# An antibody Fv against the strands and loops of CopC

The binder covers a surface of β-strands and adjoining loops on CopC, a periplasmic copper homeostasis protein from Oxalobacteraceae. Acidic and basic side chains lie close together here, among small hydrophobic patches and exposed backbone. Nothing was measured experimentally: all structures and binding effects are computational predictions.

Target sequence: MKTKNIASALALGIGALASAGAHAHAKIEVAEPKANSELAAAPKVISLQFNERLEPAFSKIELFDGKEATIKLPKAAVDKTDPKKMTAQLPSLRAGQYLVRWTAMTRDGHKVKGDYRFKVK

Starting Fv: VH: QVQLVQSGAEVKKPGASVKVSCKASGYNFTLSNMNWVRQAPRQGLEWMGMIDPEDGETRYAQKFKDRVTMTRDTSTSTVYMELSSLRSEDTAVYYCARSEFFYNAQGFQYWGQGTLVTVSS VL: DIVMTQTPLSLSVTPGQPASISCRSSESLYHSVYGNLLYWYLHKPGQPPQLLIYLASNRFSGVPDRFSGSGSGTDFTLKISRVEAEDVGVYYCMQSHDETPTFGGGTKVEIK

This is the structural model for those sequences.
């Protein structure tokens, strides 16, 4: 496993785009809504930021309510201007607890899953 | 009311394999990872690996990577851990433990009762 | 793998007195989404381990308030304000910051 201070570089140019070797799996850096937050208003989007570029075909966001029932979401989108970010649009959420599950696939083929919770008051 | 019930104690000879089961109830089996942690006599806790019951994907600690296989049967809500090429140092109590996905934000909240595996000639 | 170092290896405590257990990690356990990915477990004789503290400082449901966790980065502490007979066992810290959770070596707590 590579240590924590390596950033994947995206650069144009032959050979210059090669990273310095295989790197570790994606790590989530920012989540909106914030993990463990209690929100006064229902959020309209989930936005997740990662340390590495995402492969759109296999990256996803799922949502569950407090009874673990699935809340169907549109397919998550990898941001065109920041390919380390993916978003999912949310339906109108009622007050309650929610579990977000995410899958992040990096371009080197590694897949990582994670989750977090938020509450709508 | 989350319950993890493991199979009974086993006695094995060096070179054999053992397969320990862990049956889950009281929650949505595919929404959490299942981990395996062992403790040898007079030793600390040691994480062996985990399985995502939704798709069967696994991640193993490097020490066990070549000898351990984790599987699941979603129809019975059961995970299995098989350890091959047993040696006396594998004598331990083996626990299954439920966690959220990668990063394990709330830790291993629920544990099975443990399965003693004794390896002796 | 992140190495977790616990001190002391054992404590012998008079009932009602405080206890303090240190856990140090070889790398920072801070995560920008979750905070400090550090956990405390109690392993009582004859029982499976039980979660006490998650994310460095949060008590798990049902854990008495005499247990508290603190610390950040690489240095963490579990405190028991008044040790009771039921607190006997081995305490473990665990990190989940990287893809391989690792435990500290354990601290045995006994009653004098």
């Amino acid at each position: 496993m590579k240590t924590k201070n390596i950033a994947s570089a995206l650069a144009l140019g032959i050979g210059a785009l090669a990273s310095a070797g295989a790197h570790a799996h994606a790590k989530i850096e920012v989540a909106e809504p914030k993990a463990n937050s209690e929100l006064a208003a229902a959020p309209k989007v989930i936005s997740l930021q990662f340390n590495e570029r995402l492969e759109p075909a296999f990256s996803k966001i799922e949502l569950f309510d407090g009874k673990e029932a699935t809340i169907k979401l549109p397919k998550a989108a990898v941001d065109k201007t920041d390919p380390k970010k993916m978003t999912a649009q949310l339906p109108s959420l009622r007050a309650g607890q929610y579990l977000v599950r995410w899958t992040a696939m990096t371009r080197d083929g590694h897949k990582v899953k994670g989750d977090y919770r938020f509450k709508v008051k | 009311q989350v319950q993890l019930v493991q199979s009974g104690a086993e006695v094995k000879k060096p070179g054999a394999s053992v397969k320990v089961s862990c049956k889950a109830s009281g929650y949505n089996f595919t929404l959490s990872n299942m981990n395996w942690v062992r403790q040898a006599p007079r030793q600390g806790l040691e994480w062996m690996g985990m399985i995502d019951p939704e798709d069967g994907e696994t991640r193993y600690a490097q020490k066990f990577k070549d000898r351990v296989t984790m599987t699941r049967d979603t129809s019975t809500s059961t995970v299995y851990m098989e350890l091959s090429s047993l040696r006396s140092e594998d004598t331990a109590v083996y626990y299954c433990a439920r966690s959220e996905f990668f990063y394990n934000a709330q830790g291993f909240q629920y544990w099975g009762q443990g399965t003693l595996v004794t390896v002796s000639s | 793998d992140i190495v977790m170092t616990q001190t002391p290896l054992s404590l012998s405590v008079t009932p009602g007195q405080p206890a303090s257990i240190s856990c140090r990690s070889s790398e920072s356990l801070y995560h920008s989404v979750y905070g400090n990915l550090l956990y405390w477990y109690l392993h009582k004789p004859g029982q499976p381990p039980q979660l006490l503290i998650y994310l460095a400082s949060n008590r798990f449901s049902g854990v008495p308030d005499r247990f508290s966790g603190s610390g950040s980065g690489t240095d963490f502490t579990l405190k028991i304000s008044r040790v009771e007979a039921e607190d006997v066992g081995v305490y473990y810290c665990m990190q989940s910051h990287d893809e391989t959770p690792t435990f500290g070596g354990g601290t045995k707590v006994e009653i004098k």

Binder residues carry HC or LC for the heavy or light chain, and residues without either label belong to the target. Numbering is sequential along each chain rather than following an antibody scheme. Each mutant is made from, and compared with, the parent, meaning the best design so far.

## CDR-H3 along the target strands

Changing HC phenylalanine 102 to aspartate gives a predicted loss. The ring rests against target Val112, whereas the aspartate only grazes Lys113. A carboxylate may be unwelcome so near the acidic Asp115, and the phenylalanine stays.

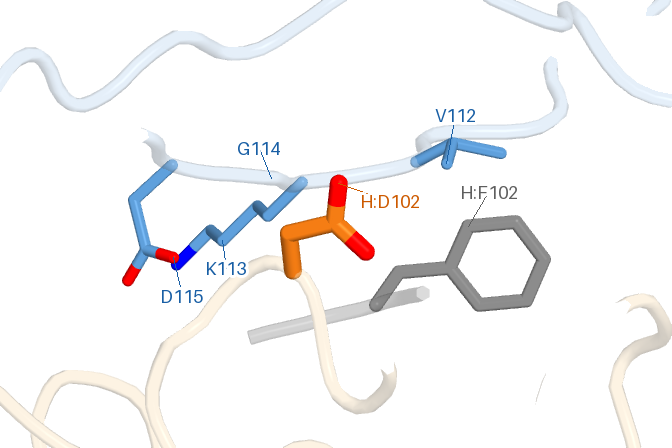
HC phenylalanine 102 (gray) to aspartate (orange), with target Val112 through Asp115 in blue. In every panel, a dashed line is a polar contact in that particular model; only those that persist from model to model count as bonds in the text.

With HC phenylalanine 101 to arginine, the mutant is a better predicted binder and becomes the parent. Both side chains lie against target Arg101, Gly114 and Asp115, and the backbone hydrogen bond to Asp115 persists. Arginine adds packing against Lys113 and a hydrogen bond to Thr103, while HC Glu57 gains a salt bridge to Lys113. These additions seem to outweigh repulsion from target Arg101 and Lys113, perhaps helped by the acidic CDR-H2.

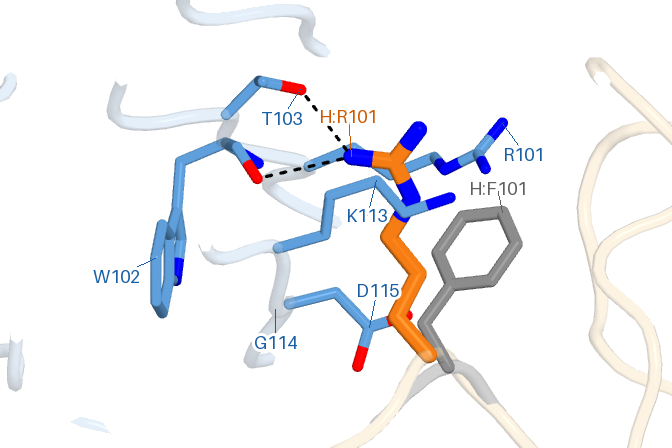
HC phenylalanine 101 to arginine, among target Arg101, Thr103, Lys113 and Asp115.

## CDR-H1, CDR-H3 and the light chain

The mutant carrying HC asparagine 28 to leucine ranks about the same and is not kept. Either residue hydrogen-bonds to Glu68 through its backbone, which may explain the indifference.

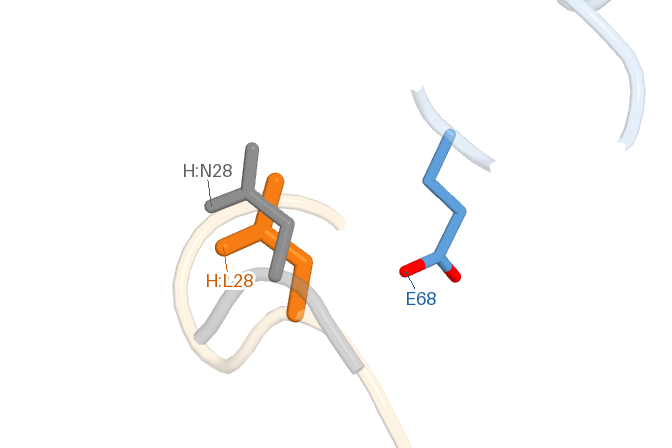
HC asparagine 28 to leucine, beside target Glu68.

Combining HC glutamate 100 to histidine with LC valine 33 to tyrosine causes a large predicted loss. Histidine still touches Asp115 but gives up the salt bridge to Arg117. Tyrosine retains valine's contacts with Ile28, Glu29 and Val30, extends to Ala31 and Ala35, and bonds to the Ala35 backbone. Its neighbor LC Ser32, however, loses a hydrogen bond to the Glu29 backbone. Either substitution could be responsible, and both are dropped.

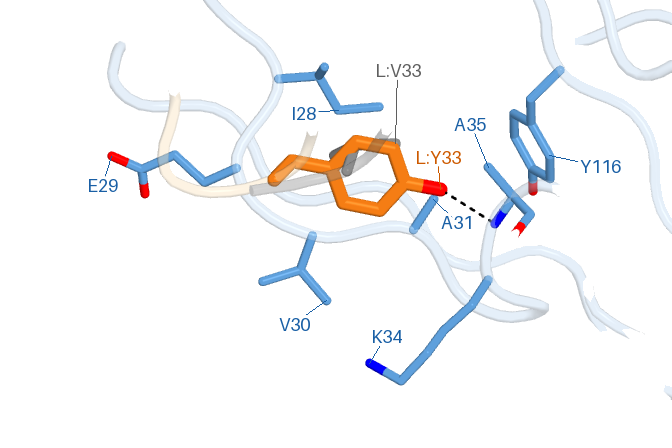
LC valine 33 to tyrosine, with target Ile28 through Ala31 and Ala35.

Switching LC glutamate 99 to valine leaves the ranking essentially unchanged, so the parent stands. Neither residue makes a lasting target contact from this CDR-L3 position.

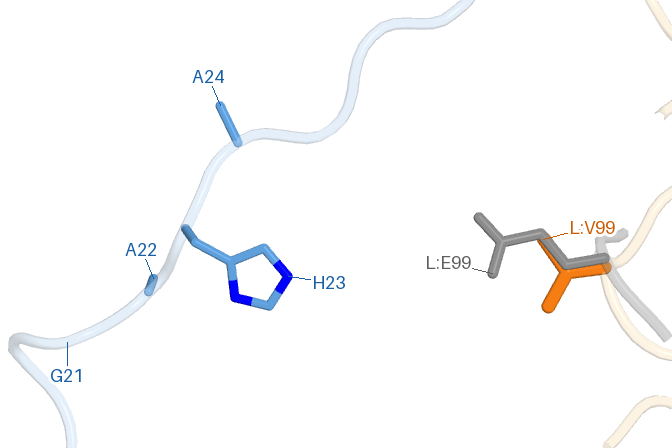
LC glutamate 99 to valine, with target Gly21 through Ala24.

Shortening HC glutamate 100 to aspartate is also neutral and is not adopted. The shorter acid still pairs with Arg117 and still sits against the like-charged Asp115. Elsewhere, LC His31 loses its contact with Ile28.

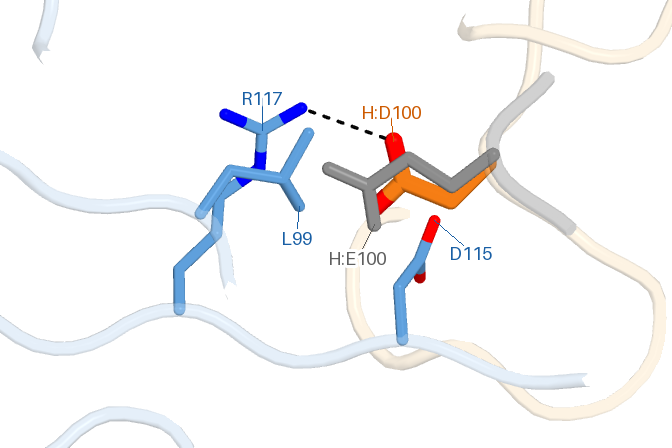
HC glutamate 100 to aspartate, near target Leu99, Asp115 and Arg117.

## CDR-H1 at the Glu68 loop

Together, HC asparagine 28 to arginine and HC serine 32 to tyrosine bring a predicted gain, and both carry forward. Arginine keeps the backbone bond to Glu68, lies against that residue, and adds hydrogen bonds to its backbone and to Thr70. Where serine has no stable contact, tyrosine rests on Glu68 and hydrogen-bonds to Glu68 and Arg117. HC Arg98 loses its salt bridge to Glu68, but the longer polar side chains appear to more than compensate. This mutant cannot separate their contributions.

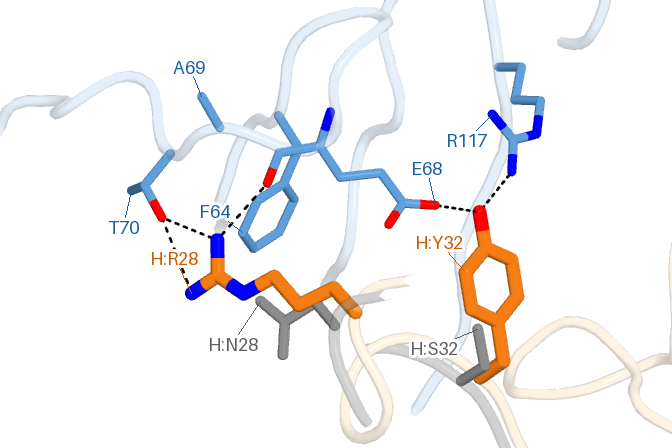
HC asparagine 28 to arginine and HC serine 32 to tyrosine, with target Phe64, Glu68, Thr70 and Arg117.

## Around Lys113, Asp115 and Arg117

Changing HC arginine 59 to tryptophan in CDR-H2 makes little predicted difference. The ring reaches Lys113, where arginine has no consistent partner, and LC Tyr34 settles against Asp115. Extra contact does not necessarily improve a design, and the parent is retained.

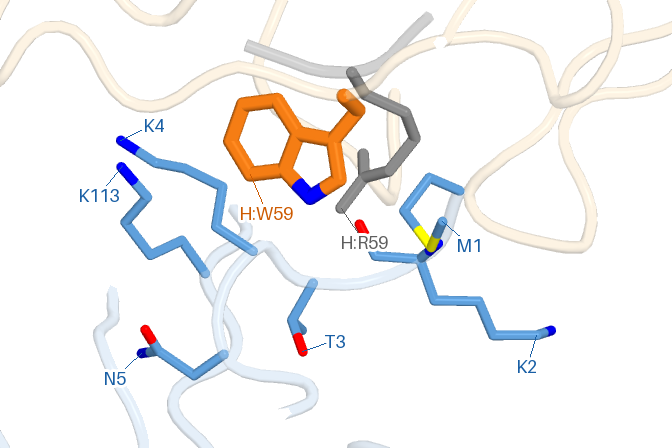
HC arginine 59 to tryptophan, with target Lys113 and Met1 through Asn5.

A mutant with HC glutamate 100 to tyrosine and LC glutamate 99 to arginine ranks level with the parent and is set aside. Tyrosine trades the Arg117 salt bridge and the Asp115 repulsion for packing across Leu99, Asp115 and Arg117, while the arginine merely brushes Val112. HC Gln106 gains a hydrogen bond to Arg117 as HC Tyr32 loses its own, and HC Thr30 loses its backbone bond to target Arg101. These effects may cancel.

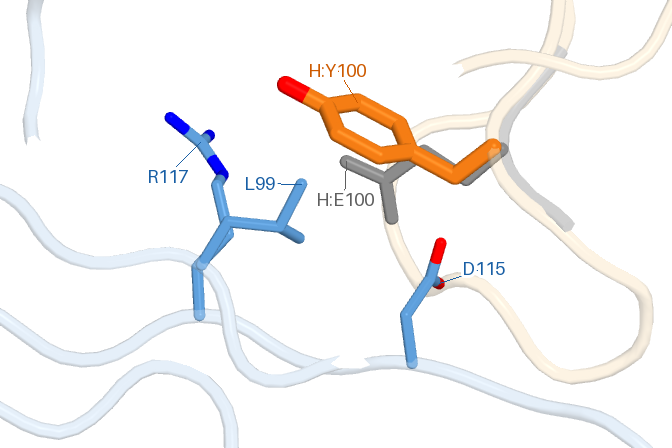
HC glutamate 100 to tyrosine, beside target Leu99, Asp115 and Arg117.

Pairing HC threonine 30 to leucine with LC histidine 31 to methionine yields no clear change, and neither is kept. Leucine lacks threonine's backbone bond to target Arg101, and methionine lacks histidine's contact with Ile28. Compensation may come from elsewhere: HC Tyr103 forms a backbone-to-backbone bond with Lys113, LC Val33 meets Ala31, and LC Tyr34 hydrogen-bonds to Trp102.

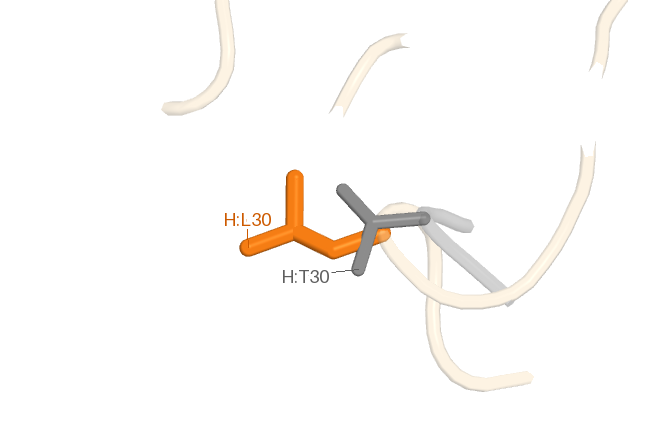
HC threonine 30 to leucine, with no target residue near enough to draw.

Changing HC arginine 101 to lysine makes a poorer predicted binder, so arginine stays. Lysine preserves the contacts with Gly114 and Asp115 but loses the packing against target Arg101 and Lys113, along with hydrogen bonds to Thr103 and the Trp102 backbone. Since both side chains are positive, arginine's advantage probably lies in its flat guanidinium group, which offers a broad surface and donates hydrogen bonds in several directions.

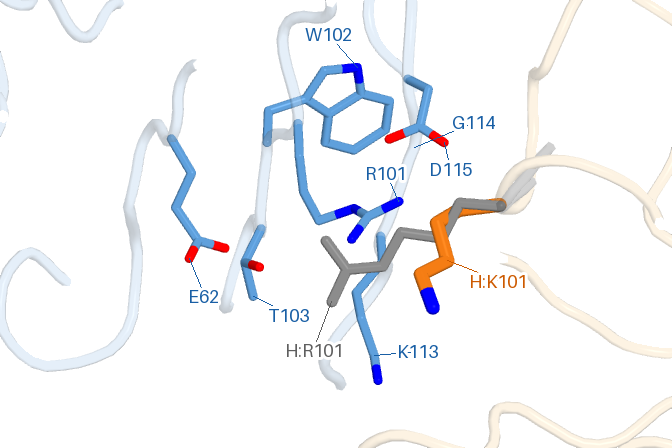
HC arginine 101 to lysine, with target Arg101 through Thr103 and Lys113 through Asp115.

The combination of HC proline 53 to alanine and HC phenylalanine 102 to serine ranks better and becomes the parent. Neither residue at HC 53 engages the target, so contacts reveal nothing about its role. The phenylalanine by now only skims Lys113, whereas serine nestles against Gly114 and Asp115 and bonds to Asp115 through its backbone. HC Leu31 gains a backbone bond to target Arg101, although HC Arg101 loses its bond to Thr103. A small residue without aspartate's charge may let CDR-H3 approach the strand, but the gain belongs to the pair.

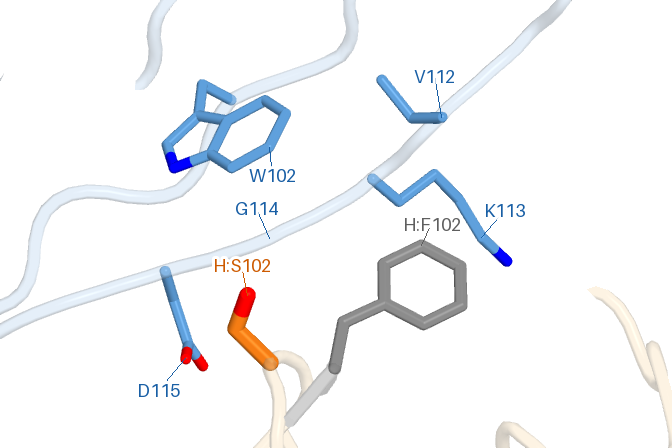
HC phenylalanine 102 to serine, with target Trp102 and Val112 through Asp115.

Converting HC glutamate 100 to glutamine hardly moves the ranking, and glutamate remains. The amide hydrogen-bonds to both Asp115 and Arg117, so the lost salt bridge is plausibly balanced by these bonds and by relief from repulsion.

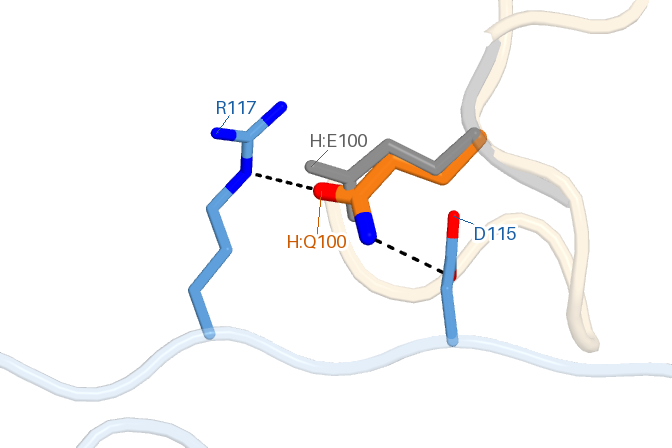
HC glutamate 100 to glutamine, beside target Asp115 and Arg117.

## The flanks of the interface

Taking HC threonine 30 to glutamine is neutral in the prediction and is not carried forward. Both residues make only glancing contact with target Arg101.

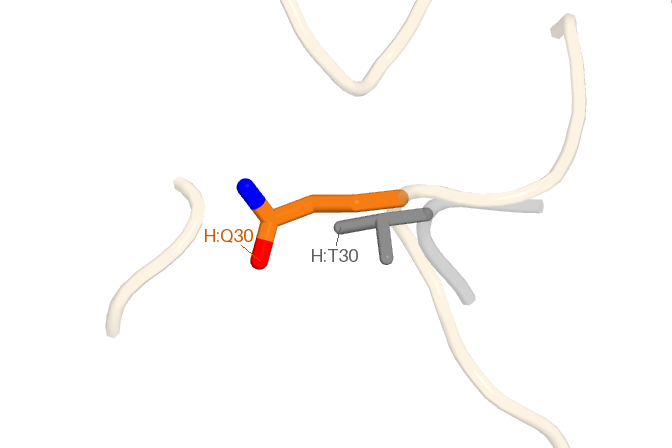
HC threonine 30 to glutamine, with no target residue within drawing range.

With HC tyrosine 103 to histidine and LC leucine 55 to serine, the mutant ranks alongside the parent, which stays. These CDR-H3 and CDR-L2 positions give up faint contacts with Lys27 and Asn36, respectively, which apparently contribute little.

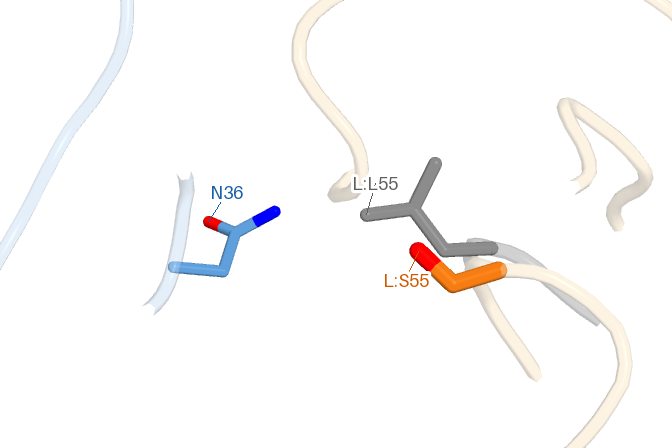
LC leucine 55 to serine, near target Asn36.

Changing HC arginine 28 to tryptophan produces a predicted loss and is discarded. The ring still covers Phe64 and Glu68, and the residue's own backbone bond survives. The hydrogen bonds to Thr70 and the Glu68 backbone disappear, as does the bond from HC Leu31 to target Arg101. Bulk alone seems unable to replace arginine's polar reach.

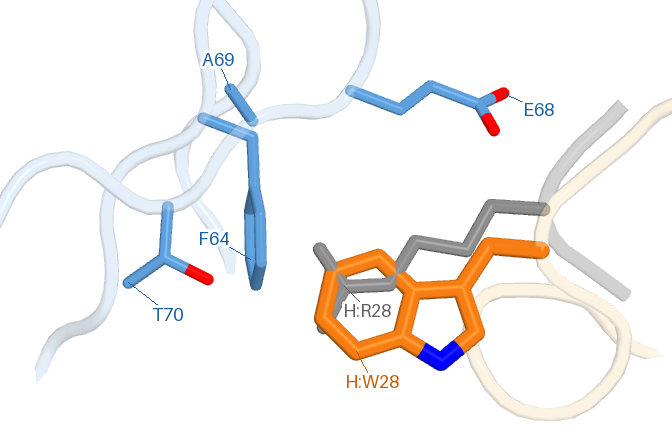
HC arginine 28 to tryptophan, with target Phe64 and Glu68 through Thr70.

The mutant with LC valine 33 to proline and LC tyrosine 34 to arginine ranks worse, and neither is retained. Valine's packing along Ile28 to Val30 dwindles to a light touch on Ile28 and Glu29. Arginine only grazes Asp115 and Tyr116, without tyrosine's hydrogen bond to the Asp115 backbone. The binder shifts on the target, and the bonds from HC Gln106 to Asn36 and from LC Ser32 to the Glu29 backbone are lost. Proline may distort CDR-L1, or the tyrosine may be needed to position it.

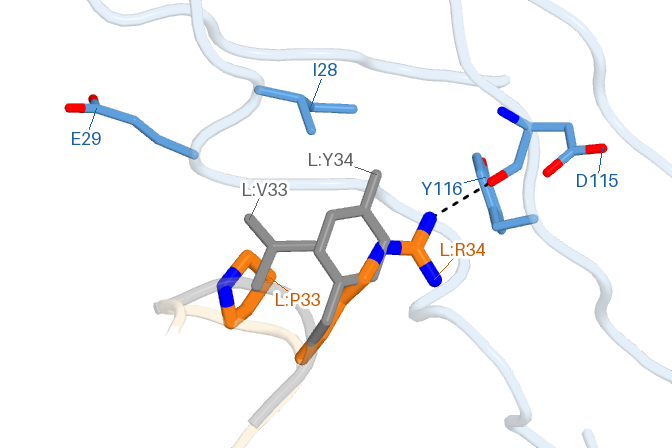
LC valine 33 to proline and LC tyrosine 34 to arginine, with the old binder overlaid on the new pose beside target Ile28, Glu29, Asp115 and Tyr116.

## The whole interface

The best design carries HC asparagine 28 to arginine, HC serine 32 to tyrosine, HC proline 53 to alanine, HC phenylalanine 101 to arginine and HC phenylalanine 102 to serine. It is a far better predicted binder than the start, and its interface is modelled with confidence.

Final Fv: VH: QVQLVQSGAEVKKPGASVKVSCKASGYRFTLYNMNWVRQAPRQGLEWMGMIDAEDGETRYAQKFKDRVTMTRDTSTSTVYMELSSLRSEDTAVYYCARSERSYNAQGFQYWGQGTLVTVSS VL: DIVMTQTPLSLSVTPGQPASISCRSSESLYHSVYGNLLYWYLHKPGQPPQLLIYLASNRFSGVPDRFSGSGSGTDFTLKISRVEAEDVGVYYCMQSHDETPTFGGGTKVEIK

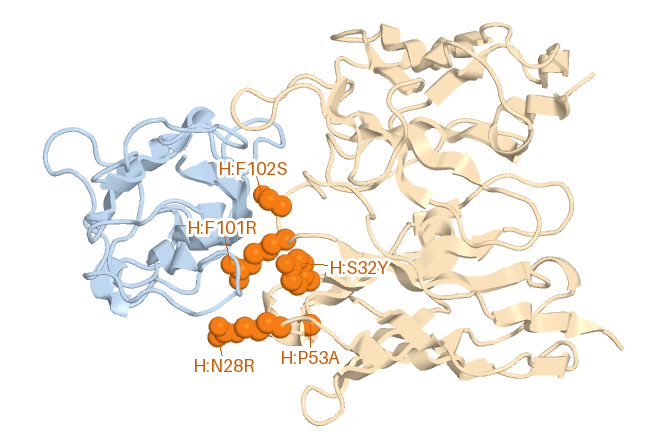
The final complex, with the target pale blue, the binder pale orange and side chains that differ from the start as orange spheres.

The predictions favor a CDR-H3 that lies close along Lys113 to Asp115, with arginine at HC 101 and a small, uncharged serine at HC 102, tested only alongside HC Ala53. At the Glu68 loop they favor long hydrogen-bonding side chains, HC Arg28 and HC Tyr32, while HC Leu31 covers Phe64. The acids at HC 52, 54, 55 and 57 pair with target Lys113 or Arg101, though no substitution tests them. HC 100 accepts glutamate, aspartate or glutamine, and the changes tried at HC 30, 59 and 103 and LC 31, 55 and 99 offer little.

The predictions argue against aspartate at HC 102, lysine at HC 101 and tryptophan at HC 28, and most strongly against HC His100 combined with LC Tyr33. In CDR-L1, they favor keeping the compact LC Val33 against Ile28 to Val30 and LC Tyr34 bonded to the Asp115 backbone.